# Editing an antibody Fv against a DUF86 domain-containing protein

The target is a DUF86 domain-containing protein from Bacteroidota: MRDERVYMQDIIESIELIFNYIGEKTEFEFSQNLLIQDAVYRSFEIIGEATANLSEEFRQKYPEVEWRLMRAMRNKLAHEYFGISSQTIYNTVQQNLPVLLTKLRHIYLSL

The starting binder is an antibody Fv: VH: QITLKESGPTLVKPTQTLTLTCTFSGFLLSKPGIDVSWIRQPPGKALEWLALILWNNDKHNNPSLKSRLTVTKDTSKNQVVLTMTNMDPVDTATYYCARSTFTGSLNYWGQGTLVTVSS VL: DIQMTQSPSSLSTSVGDRVTITCRASQGINKRVAWYQQKPGKAPKLLIYEADKLQSGVASRFSGSGSGTDFTFTISSLQPEDVATYFCQQVKDYPQTFGQGTKLEIK

Backbone model:
Amino acid sequence: MRDERVYMQDIIESIELIFNYIGEKTEFEFSQNLLIQDAVYRSFEIIGEATANLSEEFRQKYPEVEWRLMRAMRNKLAHEYFGISSQTIYNTVQQNLPVLLTKLRHIYLSL
Amino acid sequence: QITLKESGPTLVKPTQTLTLTCTFSGFLLSKPGIDVSWIRQPPGKALEWLALILWNNDKHNNPSLKSRLTVTKDTSKNQVVLTMTNMDPVDTATYYCARSTFTGSLNYWGQGTLVTVSS
Amino acid sequence: DIQMTQSPSSLSTSVGDRVTITCRASQGINKRVAWYQQKPGKAPKLLIYEADKLQSGVASRFSGSGSGTDFTFTISSLQPEDVATYFCQQVKDYPQTFGQGTKLEIK
Repeated sequence: MRDERVYMQDIIESIELIFNYIGEKTEFEFSQNLLIQDAVYRSFEIIGEATANLSEEFRQKYPEVEWRLMRAMRNKLAHEYFGISSQTIYNTVQQNLPVLLTKLRHIYLSL
Repeated sequence: QITLKESGPTLVKPTQTLTLTCTFSGFLLSKPGIDVSWIRQPPGKALEWLALILWNNDKHNNPSLKSRLTVTKDTSKNQVVLTMTNMDPVDTATYYCARSTFTGSLNYWGQGTLVTVSS
Repeated sequence: DIQMTQSPSSLSTSVGDRVTITCRASQGINKRVAWYQQKPGKAPKLLIYEADKLQSGVASRFSGSGSGTDFTFTISSLQPEDVATYFCQQVKDYPQTFGQGTKLEIK
């Protein structure tokens, strides 16, 4: 359980960093900034690695979280990173990460 | 630079309602993960946590004061407002707003405002 | 409610000395503790979070340790500017609660 809290901290911090990196940028502004795009990808790598280190028992305790998608998110985005539209990344951050952050922070407070 | 500033009356009479406003600069309250707490400190005494409003508008009040406290957020003005009813001289304290991290720690504080409750 | 019992209530020691302040939680709180420094007339300043993590911009002579119910805050070599009151805070459950404080003075 102590190790699970460390991995949850890494996940939550990385999600909050993604929001900071994008800031107030529009989708177009994000698409024009390769340094910010790379920072966002790296944050998703940390999220995926930390999720993989959570025990299966821990993940089964919280089925409201889509753990499989979190582990796979790095790979999904990597297929689109190499010259592909940044729109998918931006939409994932704007549409999916706020709900995920709410769920993860709620779990973290119980640990 | 992130700053928080409390504003409101410094003197209230017993039974009156206190309204304090916390104004933020350098970050937006509308962003995910931005949480705000209210804390008070009677002169020479320990800190007392009053309330927390989460970025998603969930609220937690100190149960010892729960019916007296209301916390609201106005993201268009980048402000959080604390309302506390039925003030009593024992409520004399410096009132602070602070940004709460996801670990629960308070990493940015306002300068505080002393509120004296006296007839 | 979780009570935080802080000791000592006051401490007087010399520049360069090692300072140790403790907090005890009335029930297990894992590492959900923060430590604050408060100088007269000023708001508290966060020094340590999650029991042992140093806040950004805080001098390395400050440290924390502990888990469960017993927590320790340490200044490795007291400096004149460290004269202040120090508070612990549990952040495990609502209402969050603070220790009563330790007033640190120089002899």

Binder residues carry a VH or VL label here, and unlabelled residues belong to the target. Numbering is sequential along each chain and follows no antibody scheme. The structures and binding effects, however plausible, are all computed rather than measured.

## The site

The Fv sits on a mostly helical surface. VH Phe102, in CDR-H3, nestles among Gln9, Ile12, Glu13, Arg105 and Tyr108. Arg105 also makes a salt bridge with VH Asp35 and a hydrogen bond to the backbone of VH Gly33. VH Pro32 rests against Phe19 and Pro98, while VH Trp55 covers Pro98, Leu101 and Thr102. The light chain reaches Gln9, Tyr108 and Leu111.

Each trial is built on, and compared with, the best design so far, called the template.

## Trial 1: VL R32N

Predicted affinity for the VL R32N variant goes down. In the template, VL Arg32 of CDR-L1 lies against Tyr108. The variant cannot be placed reliably on the target, so its contacts are unknown, but asparagine may be too short to cover that ring. The arginine stays.

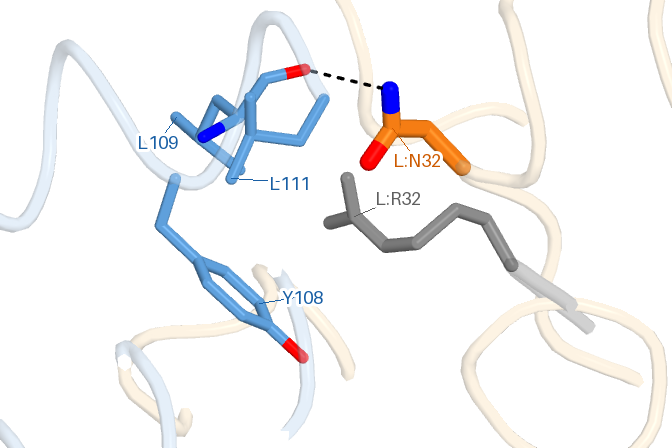
VL R32N near Tyr108, Leu109 and Leu111, with the old side chain gray, the new one orange and target residues blue. These views use one predicted model apiece and draw its polar contacts as dashes; the text follows the consensus of the predictions, so the two can differ.

## Trial 2: VH W55D and VL K53S

With VH W55D and VL K53S, predicted affinity is diminished versus the template. VH Trp55 gives CDR-H2 a broad surface against Pro98, Leu101 and Thr102, and VL Lys53 in CDR-L2 hydrogen-bonds to Gln9. No dependable pose emerges. Aspartate seems a poor match for that largely nonpolar patch, and serine may fall short of Gln9, so either could be responsible. Both edits are dropped.

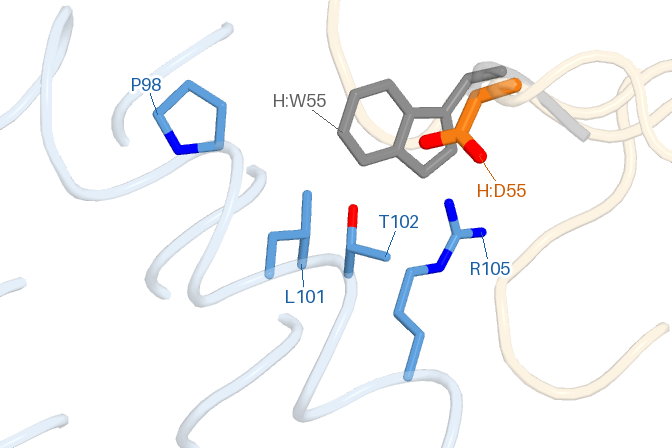
VH W55D beside Pro98, Leu101, Thr102 and Arg105.

## Trial 3: VH K31R and VH F102Y

If VH K31R and VH F102Y are applied, binding is predicted to go up. In CDR-H1, VH Lys31 hydrogen-bonds to the Gly23 backbone, whereas the arginine bonds to Asn20. VH Tyr102 keeps the phenylalanine's packing and adds a hydrogen bond to Glu13, a natural partner for a hydroxyl. Elsewhere, VH Trp55 loses its packing against Thr102. The pair enters the template, with the credit undivided.

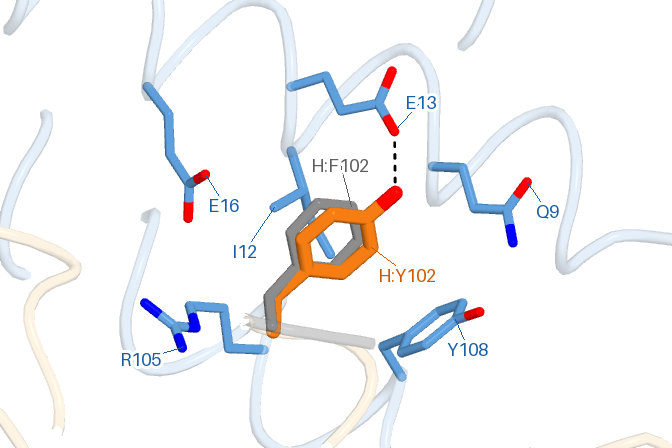
VH F102Y among Gln9, Ile12, Glu13, Arg105 and Tyr108.

## Trial 4: VH Y102F

VH Y102F leaves the modelled stability of the complex about unchanged. The ring keeps its neighbours but gives up the Glu13 hydrogen bond. VH Trp55 regains Thr102, and VL Lys53 loses its bond to Gln9. The hydroxyl therefore seems to add little on its own. The template keeps tyrosine.

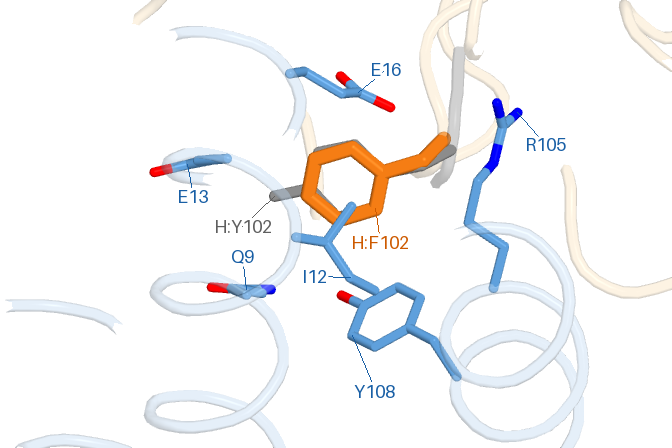
VH Y102F with Gln9, Ile12, Glu13, Arg105 and Tyr108.

## Trial 5: VH D35E and VH Y102F

With VH D35E and VH Y102F together, affinity is expected to decrease. The variant has no trustworthy pose, but since VH Y102F alone is neutral, suspicion falls on the glutamate. VH Asp35 pairs with Arg105, and the same charge on a longer arm may fit that geometry poorly. Neither edit is kept.

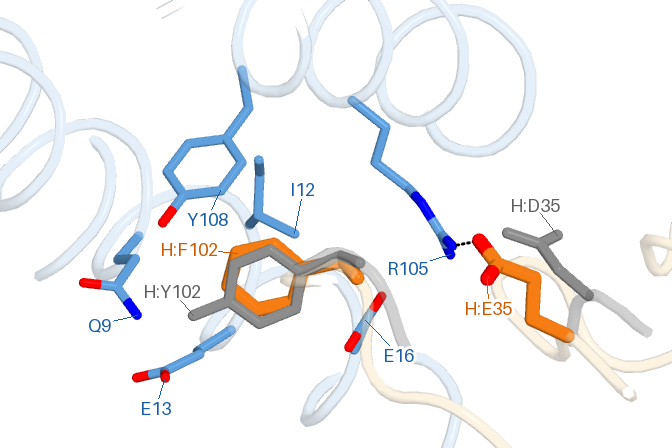
VH D35E and VH Y102F, with Glu13, Arg105 and Tyr108 among the residues drawn.

## Trial 6: VH W55T and VH Y102Q

Predicted affinity for the variant with VH W55T and VH Y102Q drops sharply. One edit removes the ring resting on Pro98, and the other removes the ring lodged among Ile12, Arg105 and Tyr108. Smaller polar side chains probably cannot fill those spaces, although the variant's placement is too uncertain to confirm it. The template stands.

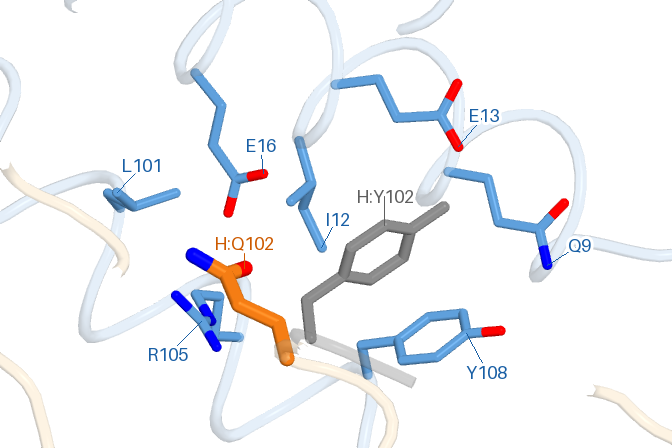
VH Y102Q laid onto the earlier design's pose, near Ile12, Glu13, Arg105 and Tyr108.

## Trial 7: VH S100V and VL K31I

With VH S100V and VL K31I, computed affinity improves over the template. VL Lys31 only grazes Arg5, while the isoleucine packs against it, plausibly replacing charge repulsion with contact along the arginine's hydrocarbon stem. VH position 100, in CDR-H3, just brushes Arg105 before and after, and VL Lys53 loses its Gln9 bond. Neither edit is tested alone, and both are carried forward.

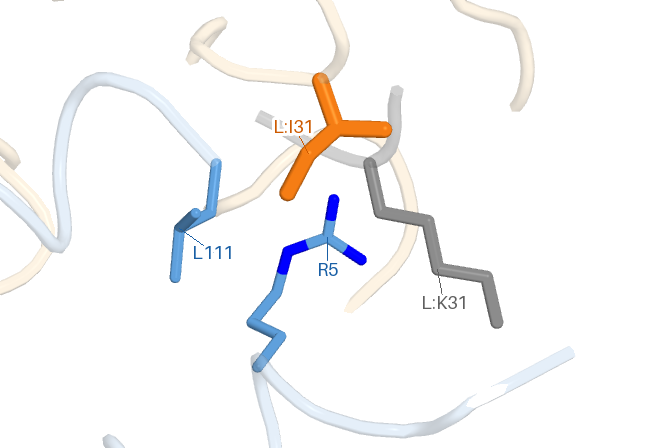
VL K31I next to Arg5 and Leu111.

## Trial 8: VH P32G and VH Y102R

If VH P32G and VH Y102R are applied, predicted binding falls steeply. There is no reliable pose to inspect. Glycine presumably gives up the proline's contact with Phe19 and Pro98 and loosens CDR-H1, while arginine would replace a well-packed ring with a positive charge beside Arg105. Both are discarded.

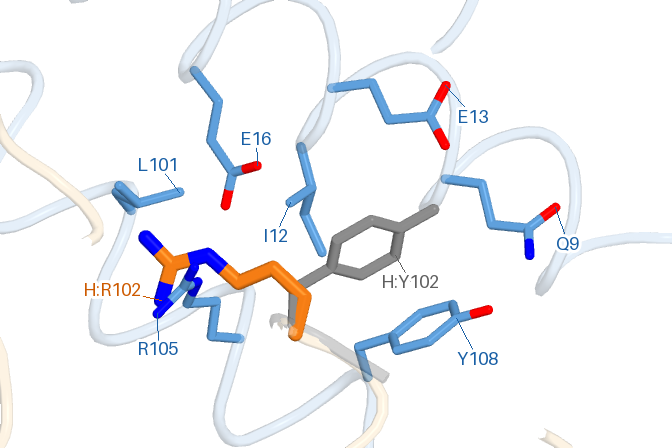
VH Y102R laid onto the earlier design's pose, near Glu13, Glu16, Arg105 and Tyr108.

## Trial 9: VH P32V and VH T101W

VH P32V with VH T101W strongly destabilizes the modelled complex. Valine is nonpolar but may not reproduce the proline's fit against Phe19 and Pro98. VH Thr101 has only marginal contact with Arg105, and a bulky tryptophan there could distort CDR-H3. Without a credible pose, both ideas remain guesses. The template is unchanged.

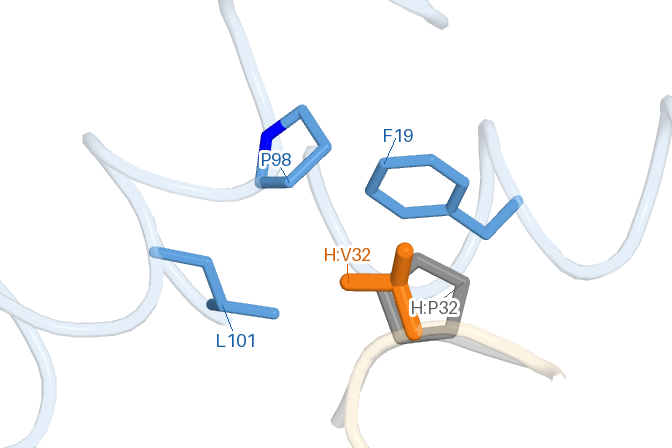
VH P32V beside Phe19, Pro98 and Leu101.

## Trial 10: VL I31E

In the event of VL I31E, affinity is expected to decrease. The isoleucine's packing against Arg5 gives way to a salt bridge, and VL Glu50 also pairs with Arg5. These contacts look favorable and do not explain the loss. Perhaps the ion pairs fail to repay the cost of stripping water from the charges. Isoleucine stays.

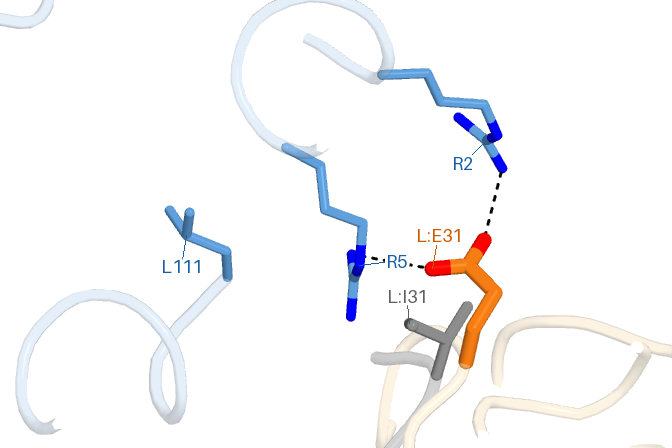
VL I31E near Arg2, Arg5 and Leu111.

## Trial 11: VH P32Y and VH T103S

Predicted affinity for the variant with VH P32Y and VH T103S goes far down. VH Thr103 merely skims Tyr108 and Leu109, whereas VH Pro32 sits against Phe19 and Pro98. The variant finds no convincing pose and is set aside. Glycine, valine and tyrosine all accompany large losses, suggesting that proline's particular shape matters, though each comes with a second edit.

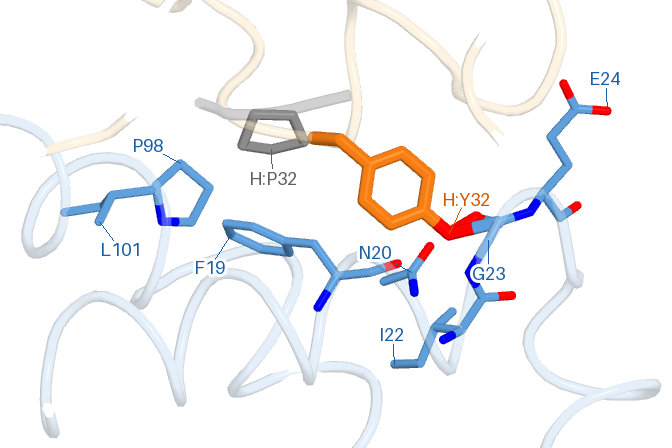
VH P32Y with Phe19, Asn20, Glu24, Pro98 and Leu101.

## Trial 12: VH D35W

With VH D35W, predicted affinity improves over the template. The salt bridge from CDR-H1 to Arg105 disappears, and the tryptophan spreads across Thr102, Arg105 and His106. New hydrogen bonds link the VH Val100 backbone to Arg105 and VL Tyr94 to His106, while VH Arg31 loses its packing against Asn20. A broad ring, well suited to lying against arginine and histidine, apparently offers more here than either acidic residue. The edit joins the template.

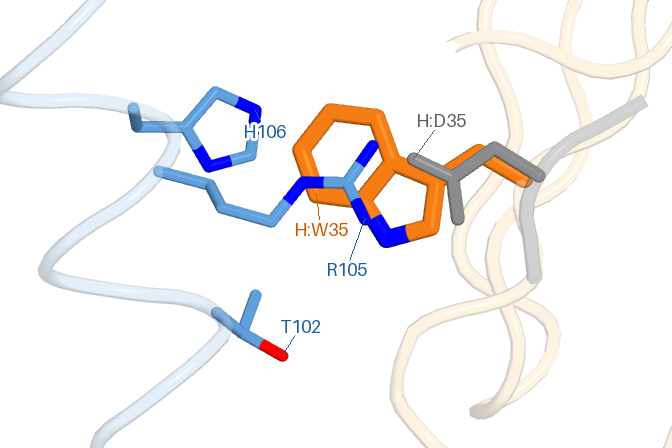
VH D35W beside Thr102, Arg105 and His106.

## Trial 13: VH R31F and VH Y102N

If VH R31F and VH Y102N are applied, binding is predicted to weaken greatly. Phenylalanine cannot supply VH Arg31's hydrogen bond to Asn20 or the salt bridge it now makes with Glu24. Asparagine is probably too small to replace the VH Tyr102 ring. The new contacts cannot be assigned with confidence, and neither edit is kept.

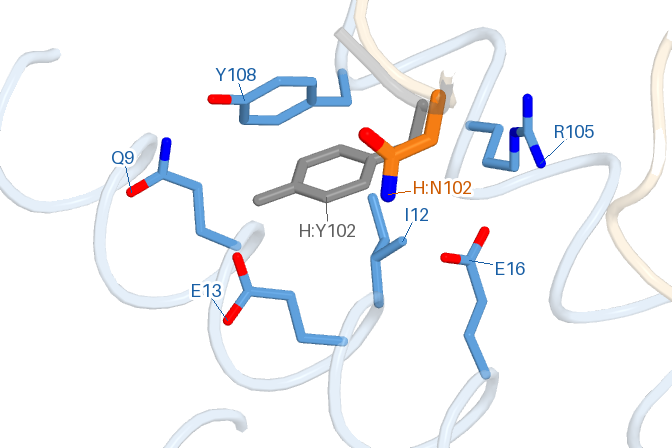
VH Y102N laid onto the earlier design's pose, among Gln9, Ile12, Glu13, Arg105 and Tyr108.

## Trial 14: VH R31K

VH R31K leaves the predicted stability of the complex much the same. Lysine keeps the Asn20 hydrogen bond without the Glu24 salt bridge, so that bridge seems dispensable. Each edit from trial 3 has now been reversed with little effect, on different templates, leaving the source of their joint gain unsettled. Arginine remains.

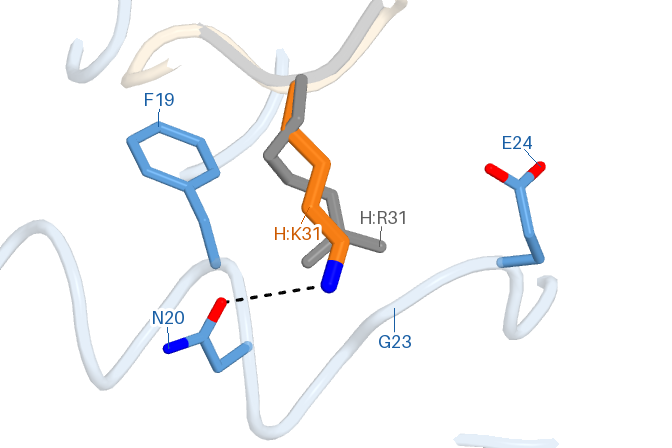
VH R31K near Phe19, Asn20, Gly23 and Glu24.

## Trial 15: VH Y102Q and VH G104Q

With VH Y102Q and VH G104Q, affinity is expected to decrease steeply. The Fv adopts a different pose. VH Gln102 leaves the tyrosine's site, packs against Leu17 and Ile46, and hydrogen-bonds to Ser14 and, through its backbone, Tyr21. Where VH Gly104 hardly reaches Leu109, the glutamine bonds to Tyr21 and lies against it and Leu35. These contacts apparently cannot replace the original interface, and the template holds.

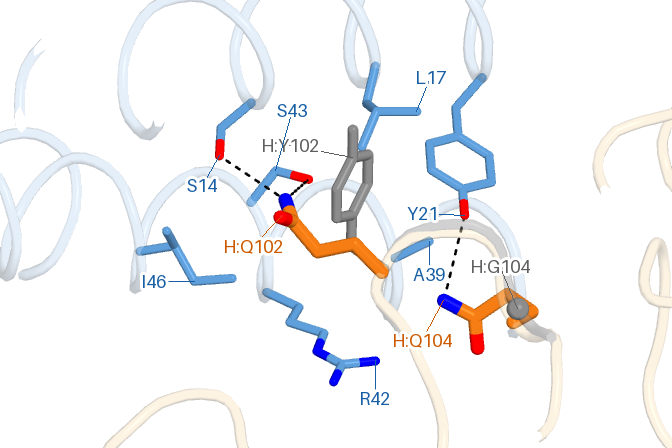
VH Y102Q and VH G104Q, with the old binder laid onto the new pose near Ser14, Leu17, Tyr21 and Ile46.

## Trial 16: VH Y102Q and VL R32V

Predicted affinity for the variant with VH Y102Q and VL R32V drops heavily. In this template, VL Arg32 packs against Tyr108 and Leu109 and hydrogen-bonds to their backbones, despite lying near the like-charged Arg5. Valine would relieve that repulsion but forfeit the bonds, while glutamine again removes the CDR-H3 ring. No pose is secure enough to check this, and both edits are dropped.

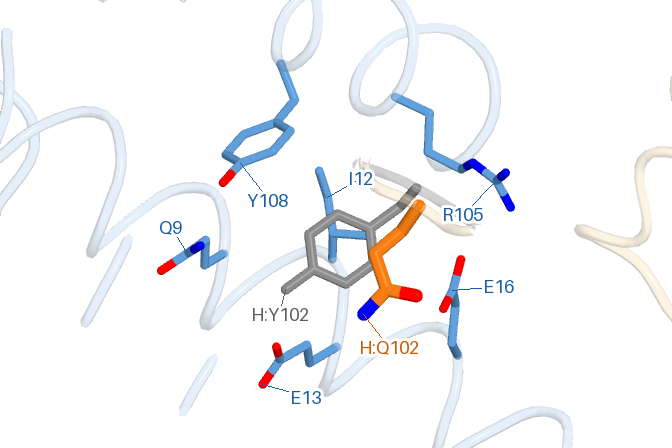
VH Y102Q laid onto the earlier design's pose, with Gln9, Ile12, Glu13, Arg105 and Tyr108.

## Trial 17: VH W55I

With VH W55I, predicted affinity is roughly retained. Isoleucine keeps the contact with Pro98 and loses the tryptophan's hydrogen bond to Thr102. Nonpolar cover for Pro98 may be all this position needs, which would fit the losses in the pairs containing aspartate or threonine. The template keeps tryptophan.

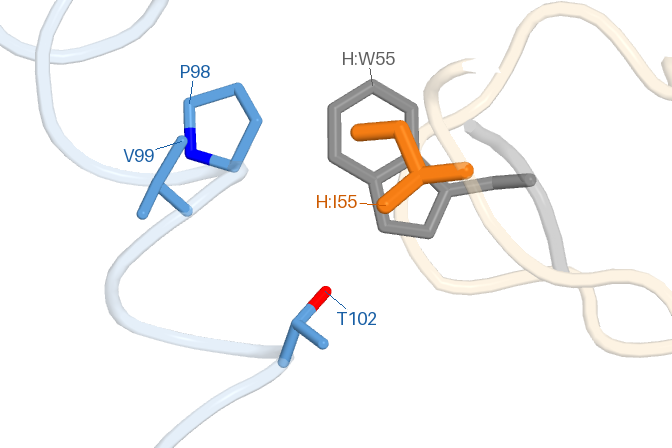
VH W55I beside Pro98, Val99 and Thr102.

## The resulting design

The best design is the one from trial 12, carrying VH K31R, D35W, S100V and F102Y along with VL K31I. Its predicted binding is far better than the start's, and its interface is modelled with moderate confidence.

Its sequence is: VH: QITLKESGPTLVKPTQTLTLTCTFSGFLLSRPGIWVSWIRQPPGKALEWLALILWNNDKHNNPSLKSRLTVTKDTSKNQVVLTMTNMDPVDTATYYCARVTYTGSLNYWGQGTLVTVSS VL: DIQMTQSPSSLSTSVGDRVTITCRASQGINIRVAWYQQKPGKAPKLLIYEADKLQSGVASRFSGSGSGTDFTFTISSLQPEDVATYFCQQVKDYPQTFGQGTKLEIK

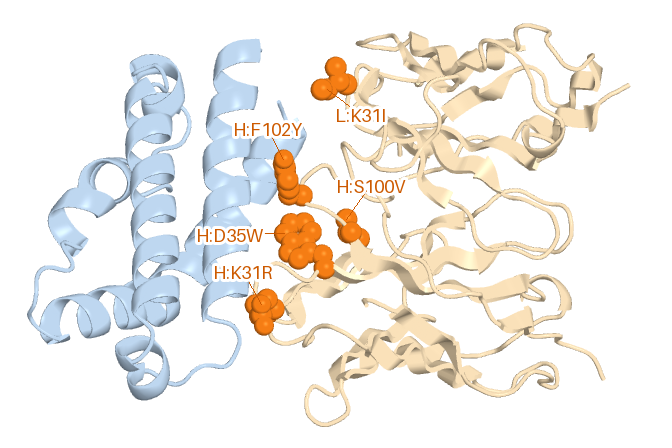
The whole final complex, with the target pale blue, the binder pale orange and side chains that differ from the start as orange spheres.

## What this target wants

The predictions favor aromatic packing around Arg105. VH position 102 takes tyrosine or phenylalanine, and VH position 35 does better with tryptophan than with a salt-bridging aspartate. Backbone hydrogen bonds from VH Gly33, VH Val100 and VH Thr101 also hold Arg105.

Around that core, they favor proline at VH position 32 against Phe19 and Pro98, a sizeable nonpolar residue at VH position 55, and arginine at VL position 32 for Tyr108 and Leu109. Isoleucine suits VL position 31 beside Arg5, and VH position 31 accepts arginine or lysine.

The predictions argue against glutamate at VL position 31 or VH position 35, despite the nearby target arginines, and against shortening VL Arg32. They most strongly disfavor variants lacking VH Pro32 or the ring at VH position 102, although that evidence comes entirely from paired edits.